# Tuning a minibinder for Q9K998

The target is the protein with UniProt accession Q9K998.

Target sequence: MAKEPLIRVLLIEDDPMVQEVNRMFVEKLSGFTIVGTTATGEEGMVKTRELQPDLILLDIFMPKQDGLSFIKQIREQYIDVDIIAVTAANDTKTIKTLLRYGVMDYLVKPFTFERLKAALTQYEEMFRKMQKEAELSQDSLDEMIKQKQAQANMDDLPKGLHAHTLQQVIERLEELDEPKSAEEIGRDVGLARVTVRRYLNYLESVGQVEMDLTYGSIGRPIQTYKLKQG

Starting binder: TPEVEDLIDHNEKMIDLLEEKLERAEENPDDPEKVKRLKWIIFLLAGLIYYLAEEAKSNPDDPEAVQRLKDLAERIRDLAKKIKELVKRS

A model of the two together, with the target as the first chain:
Amino acid sequence: MAKEPLIRVLLIEDDPMVQEVNRMFVEKLSGFTIVGTTATGEEGMVKTRELQPDLILLDIFMPKQDGLSFIKQIREQYIDVDIIAVTAANDTKTIKTLLRYGVMDYLVKPFTFERLKAALTQYEEMFRKMQKEAELSQDSLDEMIKQKQAQANMDDLPKGLHAHTLQQVIERLEELDEPKSAEEIGRDVGLARVTVRRYLNYLESVGQVEMDLTYGSIGRPIQTYKLKQG
Amino acid sequence: TPEVEDLIDHNEKMIDLLEEKLERAEENPDDPEKVKRLKWIIFLLAGLIYYLAEEAKSNPDDPEAVQRLKDLAERIRDLAKKIKELVKRS
């Protein structure tokens, strides 16, 4: 039976025990195969060119190798490979940098086996959809990318937030020509102001939305929101 | 099967290494970041072993493999208990 091709994975991880555990797990998942492992970003660049993997699982904070420099080089040289980042940092600056370099997902250490499985399963779903749409329209491709970014946000959503609702808020923000208040956005998407503010606060905390203060006619400050431009 | 046996052998070897590293960390607990990293590796491997054990129970054609995975699960659980205590002290 003709099956879908295996997703070819390169592991870049300097800790040999973490590398081996991740190798065993990836090899156990159907749909994936390890084509190489390296302990440094420099060897990683060589292996990426040699092996042409579909996906790199990259540890960002290697003691003597800067994983962010590796990603930067990959993007600057226009090498077409997907990256899932593993990071020890959960601060907004690091996450914004990873998102700006276009990683498919990020895993904050310490993560569980279930979290790793979810990330790879999610990636596989996206990978297979892109293969089936060999000649994608721009709209179809944009929808696939938005779903992946929204789904990654959904997996990390605070208690009380829902992924579908978050996507509605994001889509409305993308349509705006100028910043709007939580009340105005809520009317547009059919949500209470308090509910929309919870989503907007989350989006601001992850760096996707900017908040600004404006003054109303009574002299009360009003918070307005817009998408942060790349 | 030979593939399952190889996987079990490899997990056993990894547990042997983790046991050795934990003993060294208990003797010289001078780097709390290394202890925290060791804890994460132990718990990540415990998740993998649990997954393999559940898969093996769903296909019970190899009771020896099931028993070996149960033994490994007990060993990794003992490591998890010890490393949690070590992290508390560091």

All structures and binding effects here are model predictions, so experiments might show something different.

## Round 1

Problem: On the binder's first helix, Asn11 grazes target Met24 and Leu18 rests on target Met17. Does a variant with valine in place of Asn11 and lysine in place of Leu18 outperform the start?

Solution: No, it is predicted to underperform, so the start remains the working design. No reliable pose emerges. Lysine may suit the nonpolar Met17 poorly, but either mutation could be responsible.

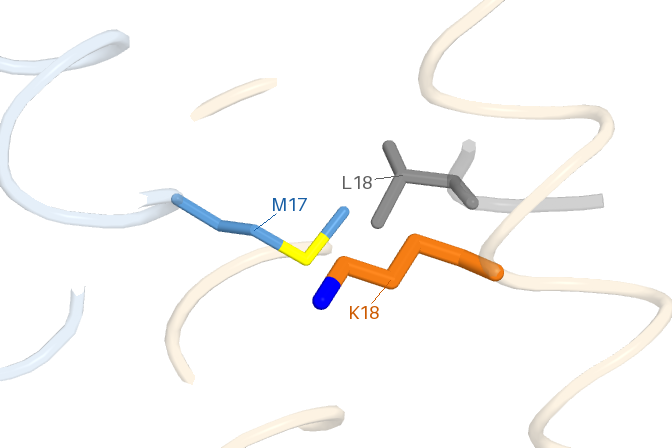
Lysine in place of Leu18 near target Met17, with the old side chain gray, the new one orange and the target blue. Throughout, dashed lines are the polar contacts of just the one model drawn; some don't hold up in repeat predictions, and the text doesn't count them.

## Round 2

Problem: Arg37, on the binder's second helix, forms a salt bridge with target Asp15. With histidine in its place, would the complex be more or less stable?

Solution: About equally stable in the prediction, and Arg37 stays. The pose is uncertain, but the tie suggests that arginine is not essential.

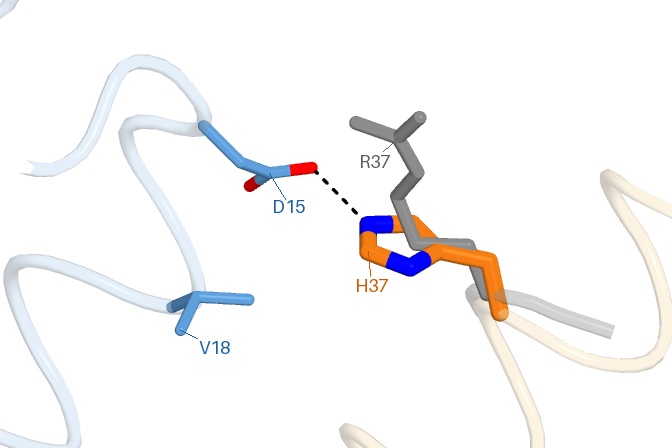
Histidine in place of Arg37, with target Asp15 and Val18.

## Round 3

Problem: The binder's first-helix His10 lies against target Met24, which Asn11 only brushes. Would tyrosine in place of His10 and leucine in place of Asn11 give a better binder?

Solution: No, the predicted binder is equivalent, and neither is kept. Both new residues contact target Met24, and tyrosine hydrogen-bonds to target Glu20. Packing lost elsewhere, at target Met17 and Phe113, may offset this.

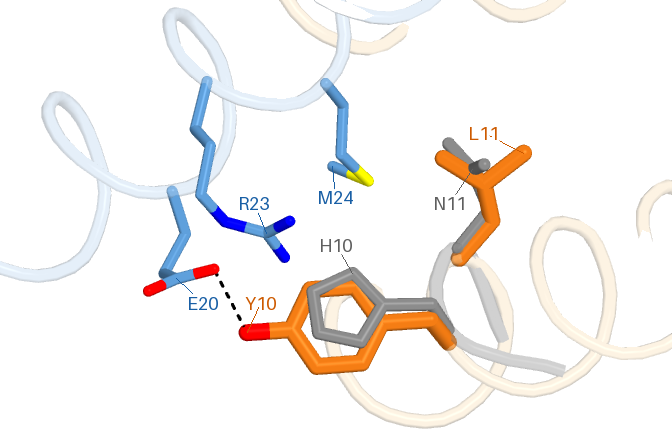
Tyrosine and leucine in place of His10 and Asn11, with target Glu20, Arg23 and Met24.

## Round 4

Problem: Binder Asn11 hardly reaches target Met24, and second-helix Lys39 has no steady target partner. Do methionine in place of Asn11 and glutamate in place of Lys39 hurt binding?

Solution: No, they help predicted binding, and both enter the working design. Binder Met11 and Leu7 now press against target Met24, while Glu39 makes no steady contact. Better nonpolar packing is a plausible cause, though neither mutation is tested alone.

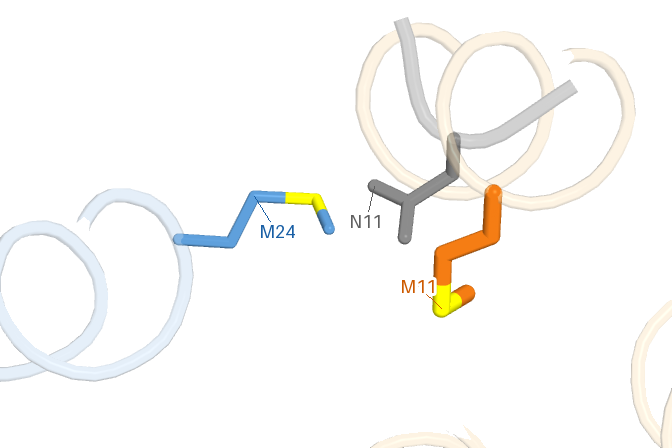
Methionine in place of Asn11, with target Met24.

## Round 5

Problem: Gly47, on the binder's second helix, just brushes target Phe113. Does leucine in its place make the association less stable?

Solution: Yes, the modelled association is far less stable, so glycine stays. There is no dependable pose, but leucine may be too bulky for the space.

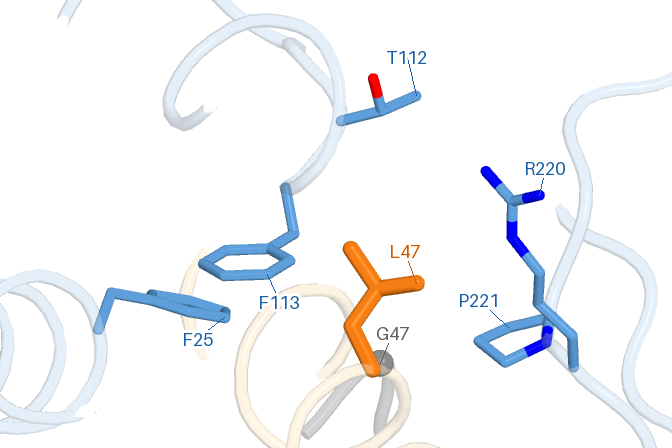
Leucine in place of Gly47, with target Phe25, Thr112, Phe113 and Pro221.

## Round 6

Problem: How is binding affected by phenylalanine in place of binder Gly47, at that same glancing contact with target Phe113?

Solution: Negatively, the prediction says, and glycine again stays. This pose is also uncertain, though a second setback with a large side chain fits the idea of crowding.

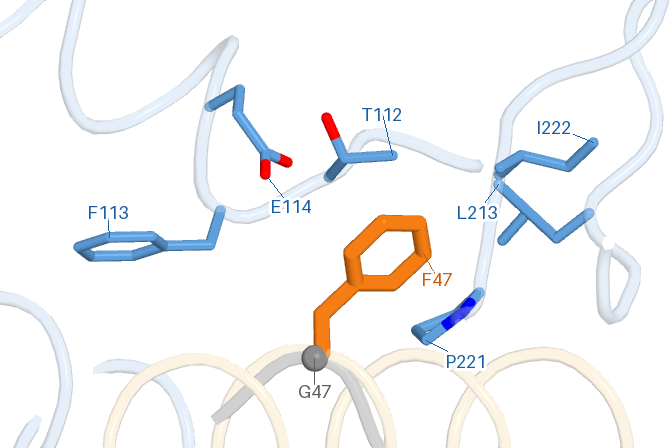
Phenylalanine in place of Gly47, with target Thr112, Phe113, Glu114 and Pro221.

## Round 7

Problem: Binder Gly47 still only skims target Phe113. Does a variant with serine in its place outperform the working design?

Solution: Yes, by a large predicted margin, and serine is kept. It nestles against target Thr112 and hydrogen-bonds to the backbone of target Phe113. Binder Glu39, Phe43 and Leu44 also gain contacts. Serine seems small enough to fit while offering the backbone a hydroxyl partner.

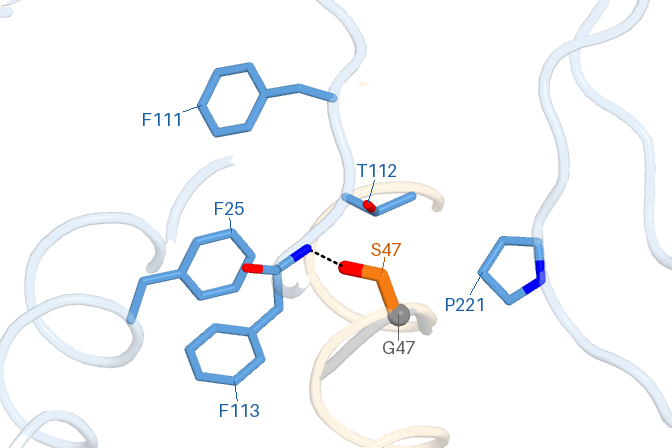
Serine in place of Gly47, with target Phe111, Thr112 and Phe113.

## Round 8

Problem: Binder His10 touches target Met24, and second-helix Tyr50 lies against target Ile218, Arg220 and Pro221. With glutamine in place of His10 and glutamate in place of Tyr50, would the complex be more or less stable?

Solution: About equally stable, as computed, so neither is adopted. Glutamine keeps the Met24 contact, while glutamate finds no steady partner. The tyrosine's packing may be dispensable, or offset by gains elsewhere.

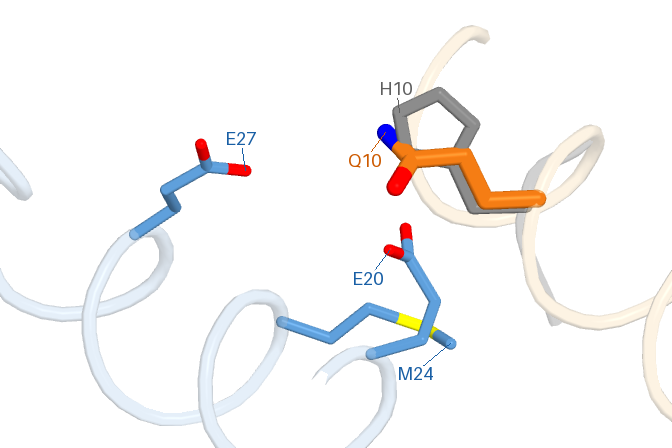
Glutamine in place of His10, with target Glu20, Met24 and Glu27.

## Round 9

Problem: Leu7, on the binder's first helix, sits against target Met24 and Lys28. Would ordering a variant with alanine in its place give you a better binder?

Solution: No, expect a far worse one, so Leu7 stays. Alanine scarcely reaches Met24 and loses Lys28. Its lone methyl group probably cannot replace leucine's nonpolar surface.

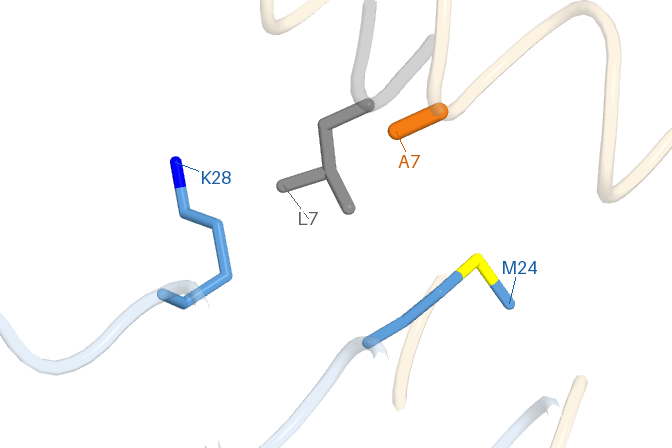
Alanine in place of Leu7, with target Met24 and Lys28.

## Round 10

Problem: Binder His10 contacts target Met24, and binder Arg37 pairs with target Asp15. Do valine in place of His10 and methionine in place of Arg37 hurt binding?

Solution: Yes, predicted binding suffers greatly, and both are dropped. Valine touches target Glu20 and Met24, while methionine meets Asp15 without a salt bridge. Since histidine is tolerated at position 37, lost charge may not be the whole explanation. Valine's poor fit in helices could contribute.

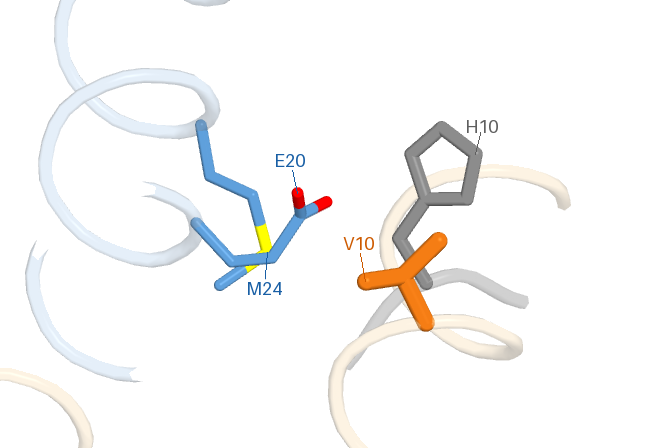
Valine in place of His10, with target Glu20 and Met24.

## Round 11

Problem: Binder His10 rests on target Met24, and second-helix Leu44 on target Val21, Phe25 and Phe111. Do arginine in place of His10 and methionine in place of Leu44 make the association less stable?

Solution: No, the modelled association becomes far more stable, and both carry forward. Arginine keeps Met24 and forms salt bridges with target Glu20 and Glu27, despite the like charge of target Arg23 nearby. Methionine keeps leucine's partners and adds target Pro110. Charge pairing and flexible packing may both help, but their shares cannot be separated.

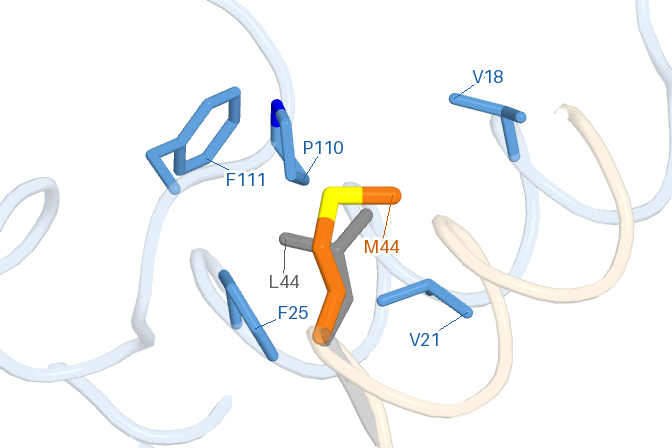
Methionine in place of Leu44, with target Val21, Phe25, Pro110 and Phe111.

## Round 12

Problem: Leu48, on the binder's second helix, meets target Met24, Phe25 and Phe113. How is binding affected by methionine in its place?

Solution: Hardly at all in the prediction, so Leu48 stays. Methionine keeps those partners and adds target Lys28, while some contacts elsewhere disappear. Either nonpolar side chain appears to serve.

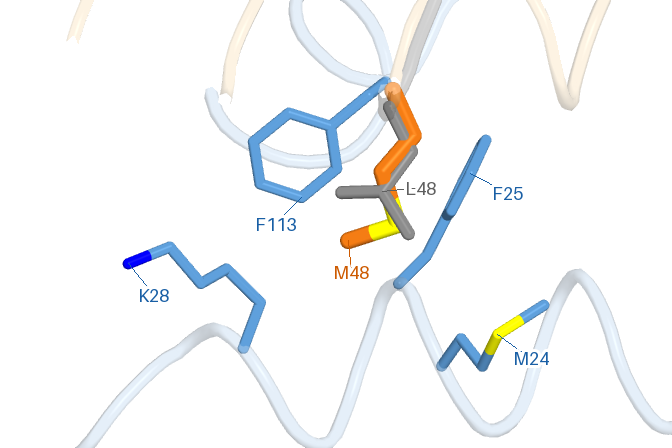
Methionine in place of Leu48, with target Met24, Phe25, Lys28 and Phe113.

## Round 13

Problem: On the binder's second helix, Trp40 covers target Ala88, Lys109 and Pro110, and Ala46 touches target Pro221. Does a variant with isoleucine in place of Trp40 and leucine in place of Ala46 outperform the working design?

Solution: No, it is predicted to underperform slightly and is set aside. Isoleucine retains only Pro110, and leucine has no steady contact. Either loss could explain the small decline.

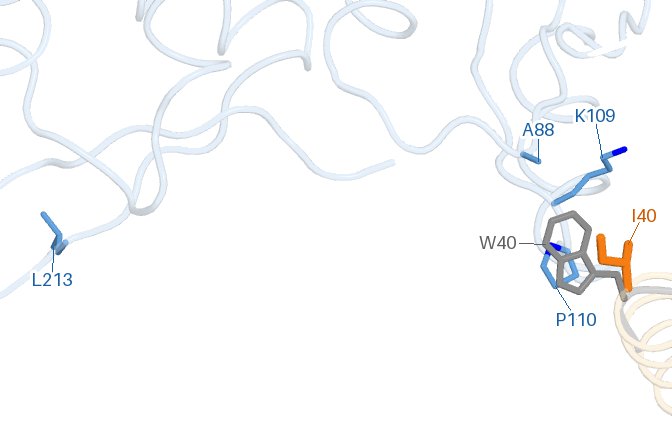
Isoleucine in place of Trp40, with target Ala88, Lys109 and Pro110.

## Round 14

Problem: Binder Trp40 contacts target Ala88, Lys109 and Pro110, while binder Tyr50 meets target Ile218, Arg220 and Pro221. With leucine in place of Trp40 and aspartate in place of Tyr50, would the complex be more or less stable?

Solution: Computed stability is about equal, and the working design stands. Leucine retains only Lys109, and aspartate has no steady partner. New packing by binder Arg37 and Phe43 may compensate, but the contacts do not clearly explain the tie.

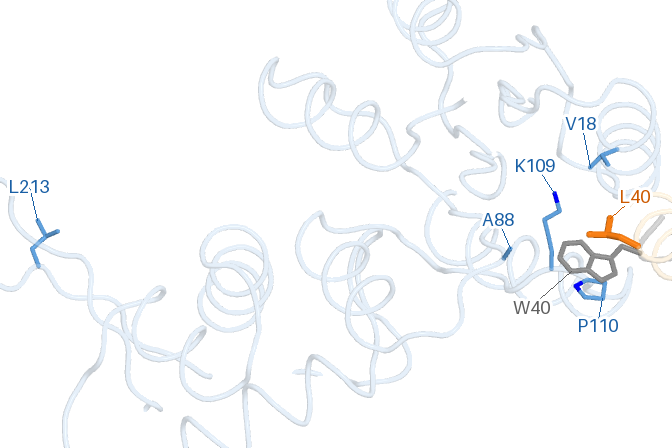
Leucine in place of Trp40, with target Ala88, Lys109 and Pro110.

## What the target wants

The best design comes from round 11 and is predicted to bind far better than the start. It carries the new residues Arg10, Met11, Glu39, Met44 and Ser47.

Final binder: TPEVEDLIDRMEKMIDLLEEKLERAEENPDDPEKVKRLEWIIFMLASLIYYLAEEAKSNPDDPEAVQRLKDLAERIRDLAKKIKELVKRS

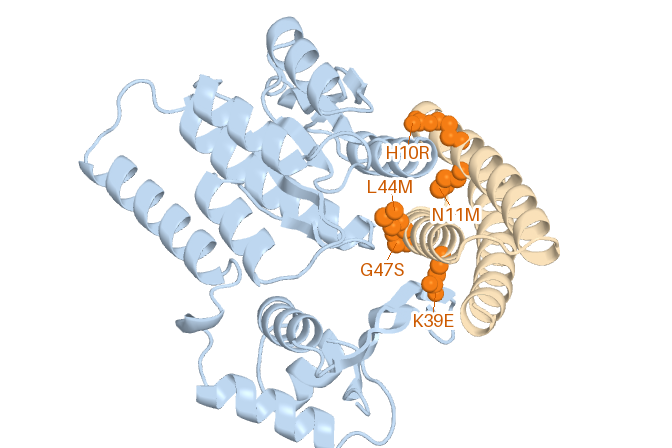
The final complex, with the target pale blue, the binder pale orange and side chains that differ from the start as orange spheres.

The predictions favor nonpolar side chains along the target helix bearing Met17, Val21, Met24 and Phe25. In the binder, that means leucine at 7, leucine or methionine at 48, and possibly methionine at 11 and 44, each introduced alongside another mutation.

They also favor small, hydrogen-bonding serine at binder position 47, facing the backbone of target Phe113. Arginine at 10, tested only with Met44, appears to suit target Glu20 and Glu27. The binder's aromatic rings at 40 and 50 look more replaceable.

The clearest things to avoid are bulk at 47 and trimming Leu7 to alanine. The predictions also disfavor the binder pairs Val10 with Met37, Val11 with Lys18 and, slightly, Ile40 with Leu46.